The binder, an antibody Fv, covered a largely helical surface of NifK from Cyanothece PCC 8801. Its light chain (LC) lay against a basic stretch near the target's N terminus, while its heavy chain (HC) covered a hydrophobic patch bordered by acidic and amide side chains. All structures and binding effects described here were computed, not measured.

Target sequence: MTIEEIQGKIRRLNSKAGQMKMDLHDLAEGLPTDFEQLMDVAAATYEIYRQLDELKQQLKTLEKAK

Starting design: VH: QVQLVQSGAEVKKPGASVKVSCKAFGYNMTFHYIHWVRQAPGQGLEWVGWIHPKYVKTNYAQKFQGRVTMTRDTSISTAYMELSRLRSDDTAVYYCARDNLLTFASYIWGQGTMVTVSS VL: DIQMTQSPSSVSASVGDRVTIACRASESVVNDLNWYQQRPGKAPQLLIYAATKLQSGVPSRFSGSGSGTDFTLTINSLQPEDFATYYCQQYFQSPLTFGGGTKLEIK

This is the structural model for those sequences.
Amino acid sequence: MTIEEIQGKIRRLNSKAGQMKMDLHDLAEGLPTDFEQLMDVAAATYEIYRQLDELKQQLKTLEKAK
Amino acid sequence: QVQLVQSGAEVKKPGASVKVSCKAFGYNMTFHYIHWVRQAPGQGLEWVGWIHPKYVKTNYAQKFQGRVTMTRDTSISTAYMELSRLRSDDTAVYYCARDNLLTFASYIWGQGTMVTVSS
Amino acid sequence: DIQMTQSPSSVSASVGDRVTIACRASESVVNDLNWYQQRPGKAPQLLIYAATKLQSGVPSRFSGSGSGTDFTLTINSLQPEDFATYYCQQYFQSPLTFGGGTKLEIK
Repeated sequence: MTIEEIQGKIRRLNSKAGQMKMDLHDLAEGLPTDFEQLMDVAAATYEIYRQLDELKQQLKTLEKAK
Repeated sequence: QVQLVQSGAEVKKPGASVKVSCKAFGYNMTFHYIHWVRQAPGQGLEWVGWIHPKYVKTNYAQKFQGRVTMTRDTSISTAYMELSRLRSDDTAVYYCARDNLLTFASYIWGQGTMVTVSS
Repeated sequence: DIQMTQSPSSVSASVGDRVTIACRASESVVNDLNWYQQRPGKAPQLLIYAATKLQSGVPSRFSGSGSGTDFTLTINSLQPEDFATYYCQQYFQSPLTFGGGTKLEIK
């Protein structure tokens, strides 16, 4: 991936992460209502932050190599 | 048990509007994007847009800007797509689909709604 | 807009064959690519997400590969129920464009 591609994906994922944090917060605050969706919402939130962490590390590596 | 059920087939004249409904069962619709995808007879899939039912955010493909409106009524777990100023090349099956939270991809699909635009 | 080009547009193969279908993006979509199967008269079904990840309930004979601009769907040991049209779709940026489809006919 190029630096521009990584930066673009980080921006898009940051936007989704904000929404997922809000959804996870609202789900938790409303428990036990909608508990059946807890695992899916939490897993999606985790996966977004896992990708962001990986991309930020890749970006650091590419910027140092220049 | 997760299911999307769409309204029945529609026949419309050019210049009219159509509103297709998509009722969600088995989950809280506010946690997932709803995408609308159409398919003209014998043709491929075409993305129309998405709505996020909780935040009421929409994103439409440019070719539909100004003609499409996506809405929802969360009290009855139903999403809607309205397409106005219909023309014959809008004839297609219109699908709603729920995203997979992990992938932003359409995972659960409605059965489709045939919209026929003819004079 | 990111254009998605599939090849071939159709393929004829026998039960037990290995079939590959290509999808090329006009610019990098990284790994933000889905594969769908659509049987005649039915809604599409998700097969592969994130370019390589198999959706739950999809047979292991399906696999996806590639990143950036070039992607491949592979069906190992083709079965009669695999008669369908296959679509790729990118979700890297709006509009979330589909490929033109590949029709798989079973001899």

Residues were numbered sequentially along each chain, not by an antibody scheme, and those without an HC or LC prefix belong to the target. Each step was compared with the working design, the best variant up to that point.

Step 1 introduced LC D32W in CDR-L1, where the aspartate formed a salt bridge with K9. The mutation was predicted to be damaging and was dropped. The complex could not be modelled reliably, but a bulky indole was presumably a poor substitute for a complementary charge.

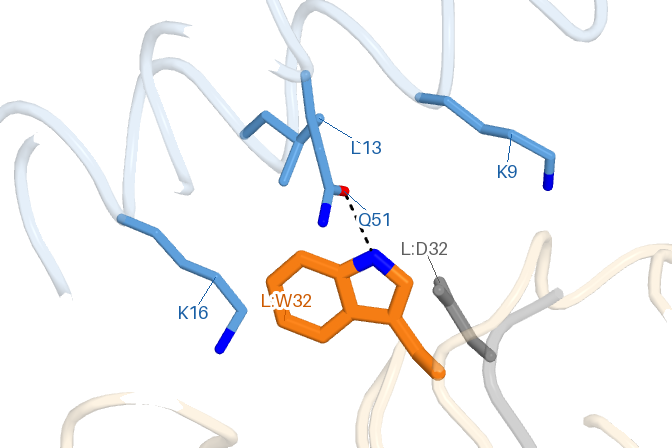
LC D32W near K9, L13, K16 and Q51, with the old side chain in gray, the new one in orange and target residues in blue. Each close-up shows one of several predicted models, with close polar atoms joined by dashes; the text goes by what most predictions agree on, which may be fewer bonds.

In step 2, HC F104Q replaced a CDR-H3 phenylalanine that only grazed K16. Predicted affinity increased, and the mutation was kept. The glutamine made no persistent target contact in this model, so direct interactions did not explain the gain.

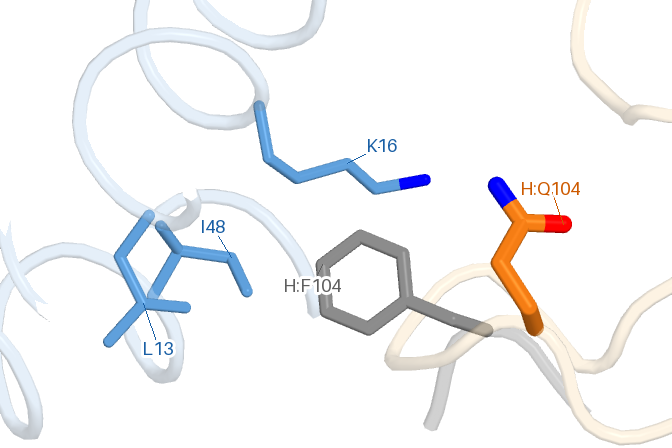
HC F104Q with L13, K16 and I48.

Step 3, HC K54H, altered a CDR-H2 lysine that formed salt bridges with D23 and D26. The variant was a much poorer predicted binder and was discarded. No dependable binding geometry emerged. In this background the charge pairing may have mattered, and a mostly neutral histidine would not have supplied it.

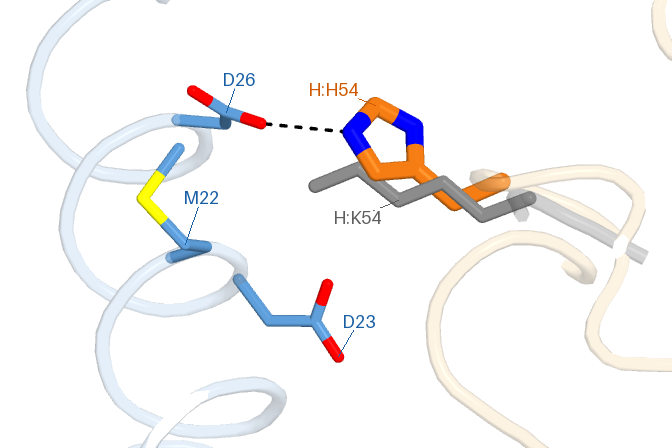
HC K54H with M22, D23 and D26.

The CDR-L1 asparagine changed in step 4, LC N31Y, had been hydrogen bonded to K9. The mutation was predicted to be harmless but offered no advantage and was not adopted. The tyrosine lay against M1 and K9 and hydrogen bonded to Q51, apparently an even trade.

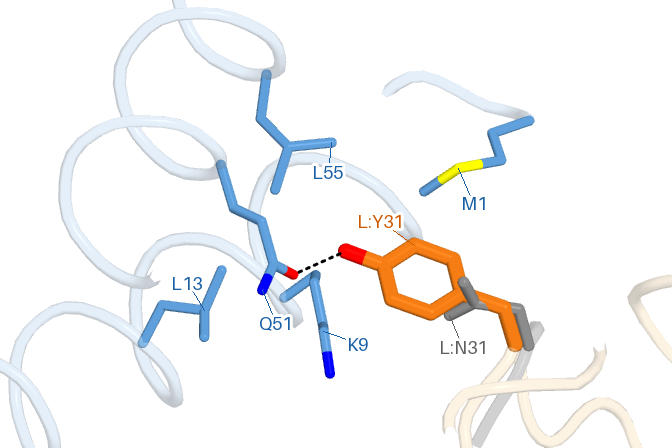
LC N31Y with M1, K9, L13, Q51 and L55.

Step 5 made HC N28L in CDR-H1. The asparagine had rested against D34 and hydrogen bonded to it, with a further backbone hydrogen bond to Q37. Predicted affinity decreased, so the asparagine stayed. Leucine still touched D34 but made neither bond, and HC F31 and HC L102 lost contact with D34 and A44, respectively. This rim of the site probably suited a polar side chain.

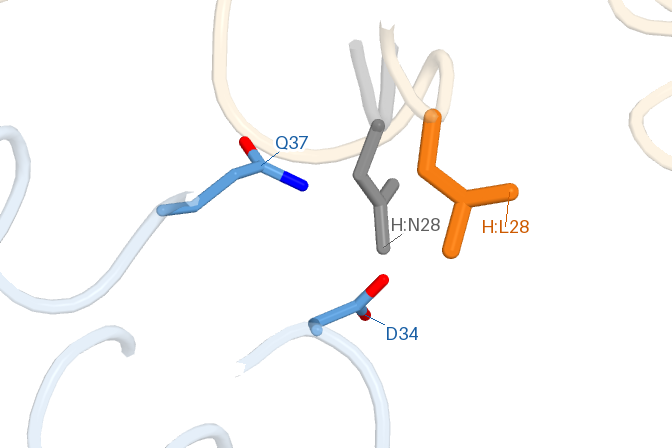
HC N28L beside D34 and Q37.

In step 6, HC F31G removed a CDR-H1 ring nestled among D23, L27, D34, Q37 and V41. This was predicted to weaken binding greatly and was rejected. The binder could not be placed with confidence, plausibly because glycine left the hydrophobic patch uncovered.

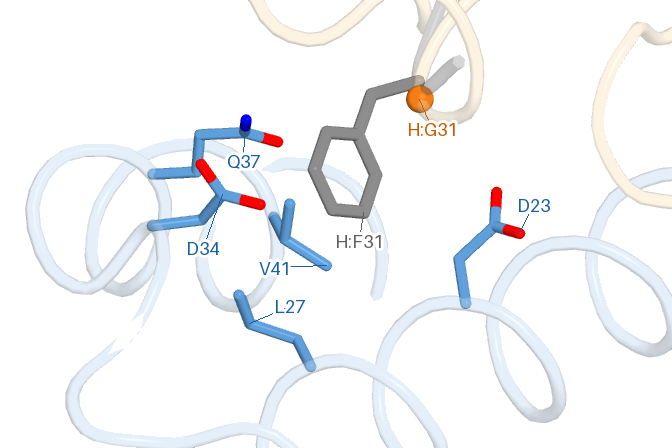
HC F31G with D23, L27, D34, Q37 and V41.

Step 7 combined HC Y33N + LC F92A. The CDR-H1 tyrosine had hydrogen bonded to Q19, and the CDR-L3 phenylalanine had a backbone hydrogen bond with R12. The pair was predicted to be tolerated, without benefit, and was not kept. HC N33 had no stable partner and LC A92 only brushed R12, while LC S28 gained packing against E5. Neither ring seemed essential, although their effects were not separated.

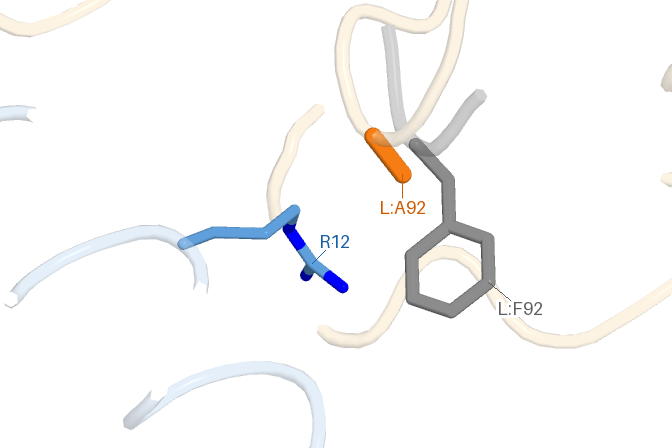
LC F92A beside R12.

Step 8, HC D99E, lengthened a CDR-H3 aspartate that scarcely reached K16. The variant was a better predicted binder and became the working design. Glutamate formed a salt bridge with K16, probably owing to its extra methylene. Nearby contacts also shifted: HC H52 engaged Q19 and D23, HC K54 packed against D26 and lost its salt bridge to D23, and HC Y33 lost its hydrogen bond to Q19.

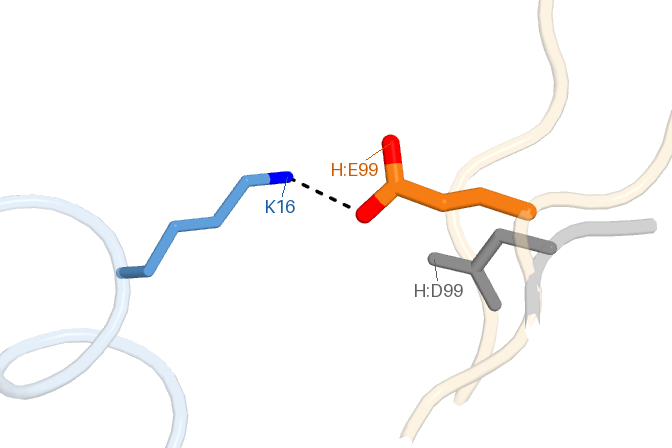
HC D99E beside K16.

Step 9 introduced HC P53I + HC K54H in CDR-H2. The proline had no consistent target contact, and the lysine lay against D26. Together the mutations were predicted to be advantageous, and both were carried forward. Histidine packed against D26 and hydrogen bonded to it, isoleucine made no lasting contact, and HC Y55 lost its bond to D23. Histidine may have been easier to accommodate than in step 3 because the salt bridge to D23 was already gone. This step alone could not assign the gain to either mutation.

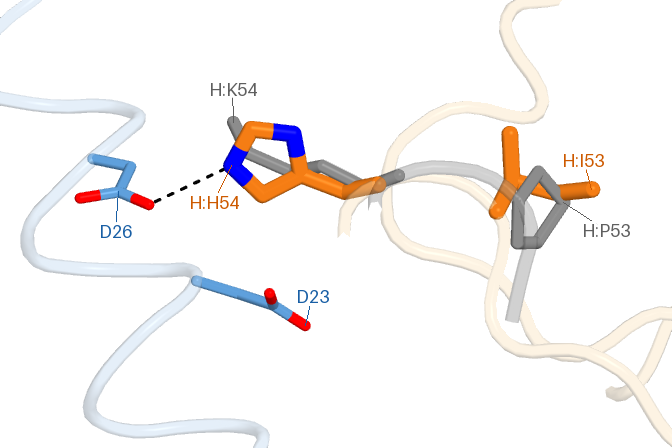
HC P53I + HC K54H with D23 and D26.

In step 10, HC H54K restored lysine in place of the histidine bonded to D26. Predicted affinity was essentially unchanged, and histidine remained. Lysine kept the packing without the hydrogen bond. The gain in step 9 therefore probably came from HC P53I, perhaps through an effect on loop shape.

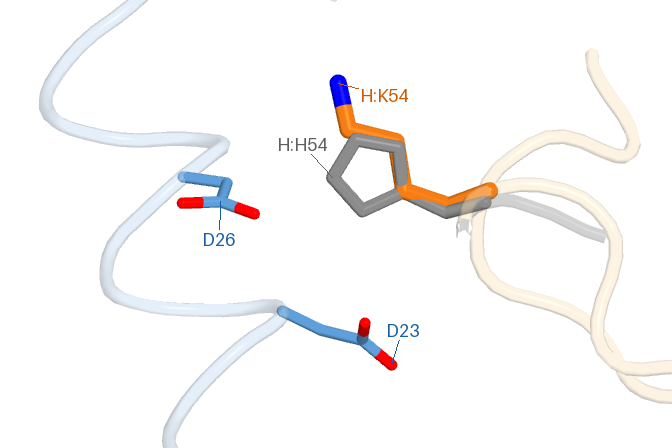
HC H54K with D23 and D26.

Step 11, HC Y55S, replaced a CDR-H2 tyrosine that by then lay across Q19 and M22 and hydrogen bonded to D26. The mutation was predicted to strengthen binding and joined the working design. Serine hydrogen bonded to Q19. A compact hydroxyl may have fitted this polar edge more easily than a large ring did.

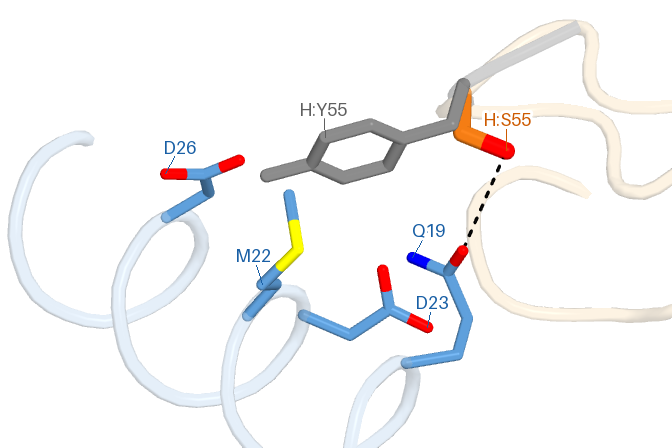
HC Y55S with Q19, M22, D23 and D26.

The CDR-H3 leucine exchanged in step 12, HC L102M, had rested on E47. The change was predicted to be neutral and was left out. Methionine spread over A43, A44 and E47, but HC Q104 lost the packing it had by then acquired against K16. Wider coverage may have been offset by that loss or by methionine's flexibility.

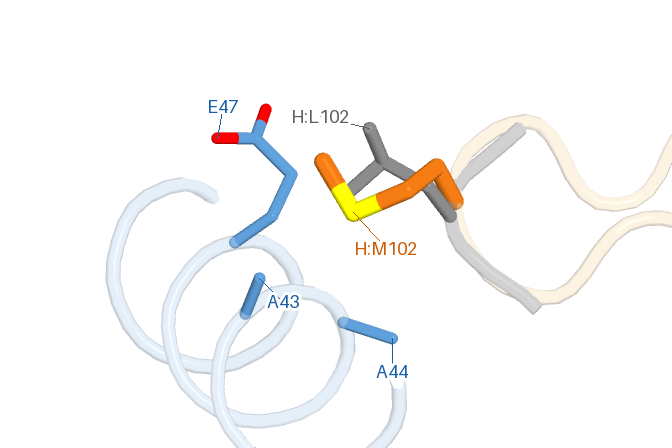
HC L102M with A43, A44 and E47.

Step 13 made HC F31T, at the phenylalanine contacting D23, L27, D34, Q37 and V41. Predicted affinity decreased sharply, and the ring was retained. Threonine touched D23 and V41 and hydrogen bonded to Q37 but missed L27 and D34, while HC N28 lost its own bond to Q37. A small polar group apparently could not replace the broad aromatic surface.

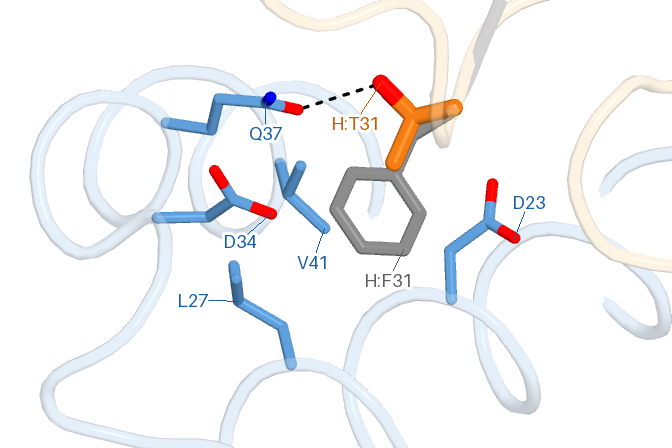
HC F31T with D23, L27, D34, Q37 and V41.

In step 14, HC T30K changed a CDR-H1 threonine in marginal contact with D34 and Q37. The variant was neither a better nor a poorer predicted binder and was set aside. Lysine formed a salt bridge with D34, while HC Q104 no longer packed against K16. A peripheral ion pair may have barely repaid the cost of desolvating its charges.

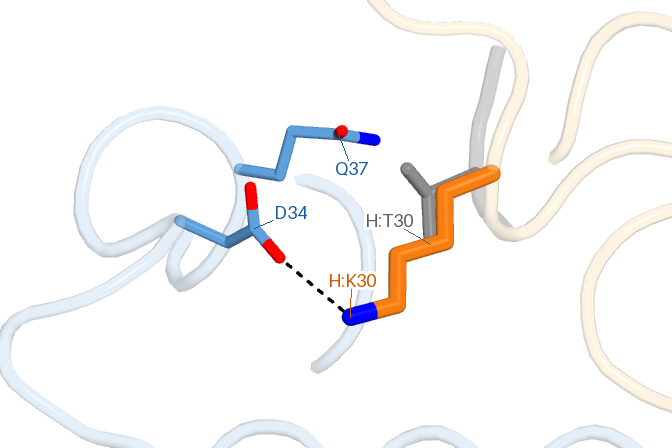
HC T30K beside D34 and Q37.

Step 15, HC H52E, altered the CDR-H2 histidine that lay against Q19 and hydrogen bonded to D23. It was predicted to be very harmful and was rejected. Glutamate packed against Q19 and hydrogen bonded to it, but placed a negative charge near D23, and HC F31 lost contact with Q37. Repulsion between the carboxylates was the likely cause.

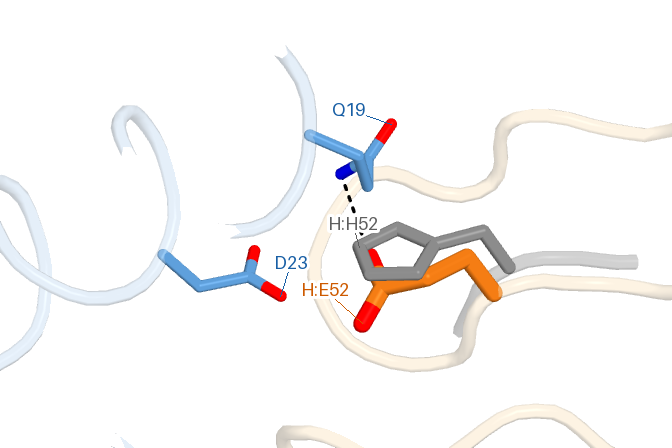
HC H52E beside Q19 and D23.

In step 16, HC H32A truncated a CDR-H1 histidine that only skimmed Q37. This was predicted to be harmless, and the working design stayed as it was. Alanine did not engage the target, consistent with a position that contributed little.

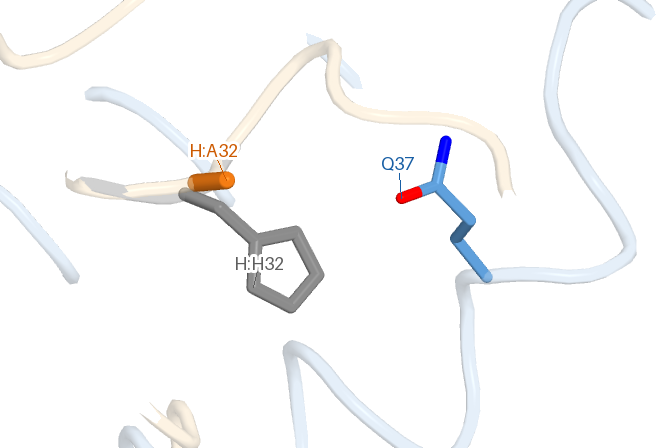
HC H32A beside Q37.

Step 17, HC F31N, put an amide in place of the ring that covered L27, V41 and their polar neighbours. The result was a poorer predicted binder and was not kept. Like threonine, asparagine contacted D23 and V41 and hydrogen bonded to Q37 without reaching L27 or D34, again suggesting that the patch needed a larger nonpolar group.

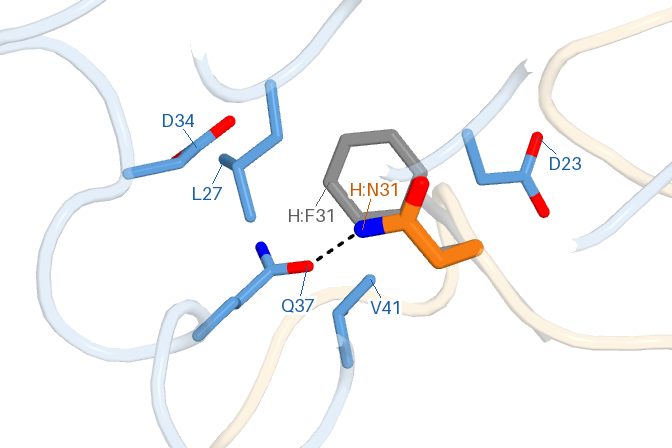
HC F31N with D23, L27, D34, Q37 and V41.

Step 18 combined HC F31N + LC F92D, replacing the same HC ring and the CDR-L3 phenylalanine that now lay on G8 and K9. The pair was predicted to be severely damaging and was discarded. No reliable model of the complex was obtained. The penalty exceeded that of HC F31N alone, which suggested an added cost from LC F92D in this background.

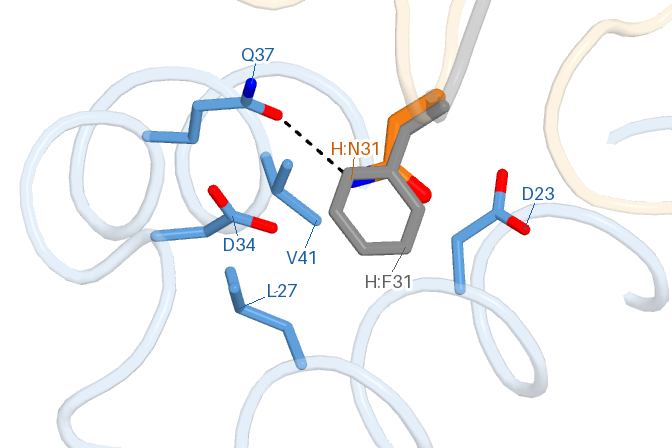
HC F31N, one mutation of the pair, with D23, L27, D34, Q37 and V41.

The best design overall was that of step 11, carrying HC P53I + HC K54H + HC Y55S + HC D99E + HC F104Q. It was a far better predicted binder than the starting design, and its interface was modelled with confidence.

Final design: VH: QVQLVQSGAEVKKPGASVKVSCKAFGYNMTFHYIHWVRQAPGQGLEWVGWIHIHSVKTNYAQKFQGRVTMTRDTSISTAYMELSRLRSDDTAVYYCARENLLTQASYIWGQGTMVTVSS VL: DIQMTQSPSSVSASVGDRVTIACRASESVVNDLNWYQQRPGKAPQLLIYAATKLQSGVPSRFSGSGSGTDFTLTINSLQPEDFATYYCQQYFQSPLTFGGGTKLEIK

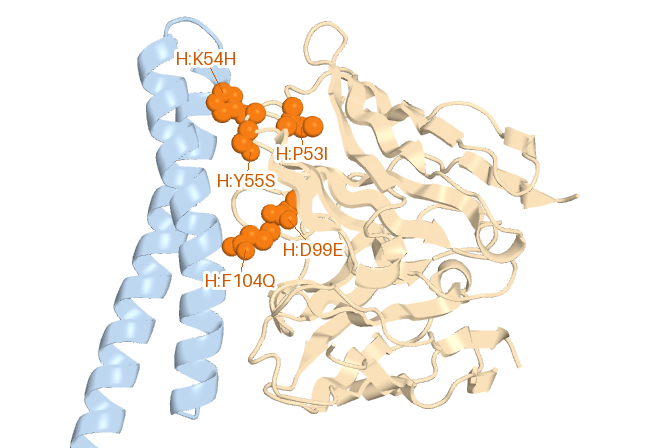
The final complex, with the target in pale blue, the binder in pale orange and side chains that differ from the start as orange spheres.

The predictions favored a large aromatic side chain at HC 31 to cover L27 and V41, flanked by hydrogen-bonding partners for the polar rim: HC N28 for D34 and Q37, HC H52 for D23, and the small HC S55 for Q19. Isoleucine appeared preferable to proline at HC 53, and beside it either histidine or lysine served at HC 54. The basic stretch was best met by carboxylates within reach, with HC E99 pairing with K16 and LC D32 with K9 and R12. Glutamine was favored over phenylalanine at HC 104, where in the final model it lay against K16 and hydrogen bonded to R12. Extra contacts at HC 30, HC 102 and LC 31 brought no predicted gain. The models argued against small or polar residues at HC 31, an acid facing D23 at HC 52, and hydrophobic replacements for HC N28 or LC D32.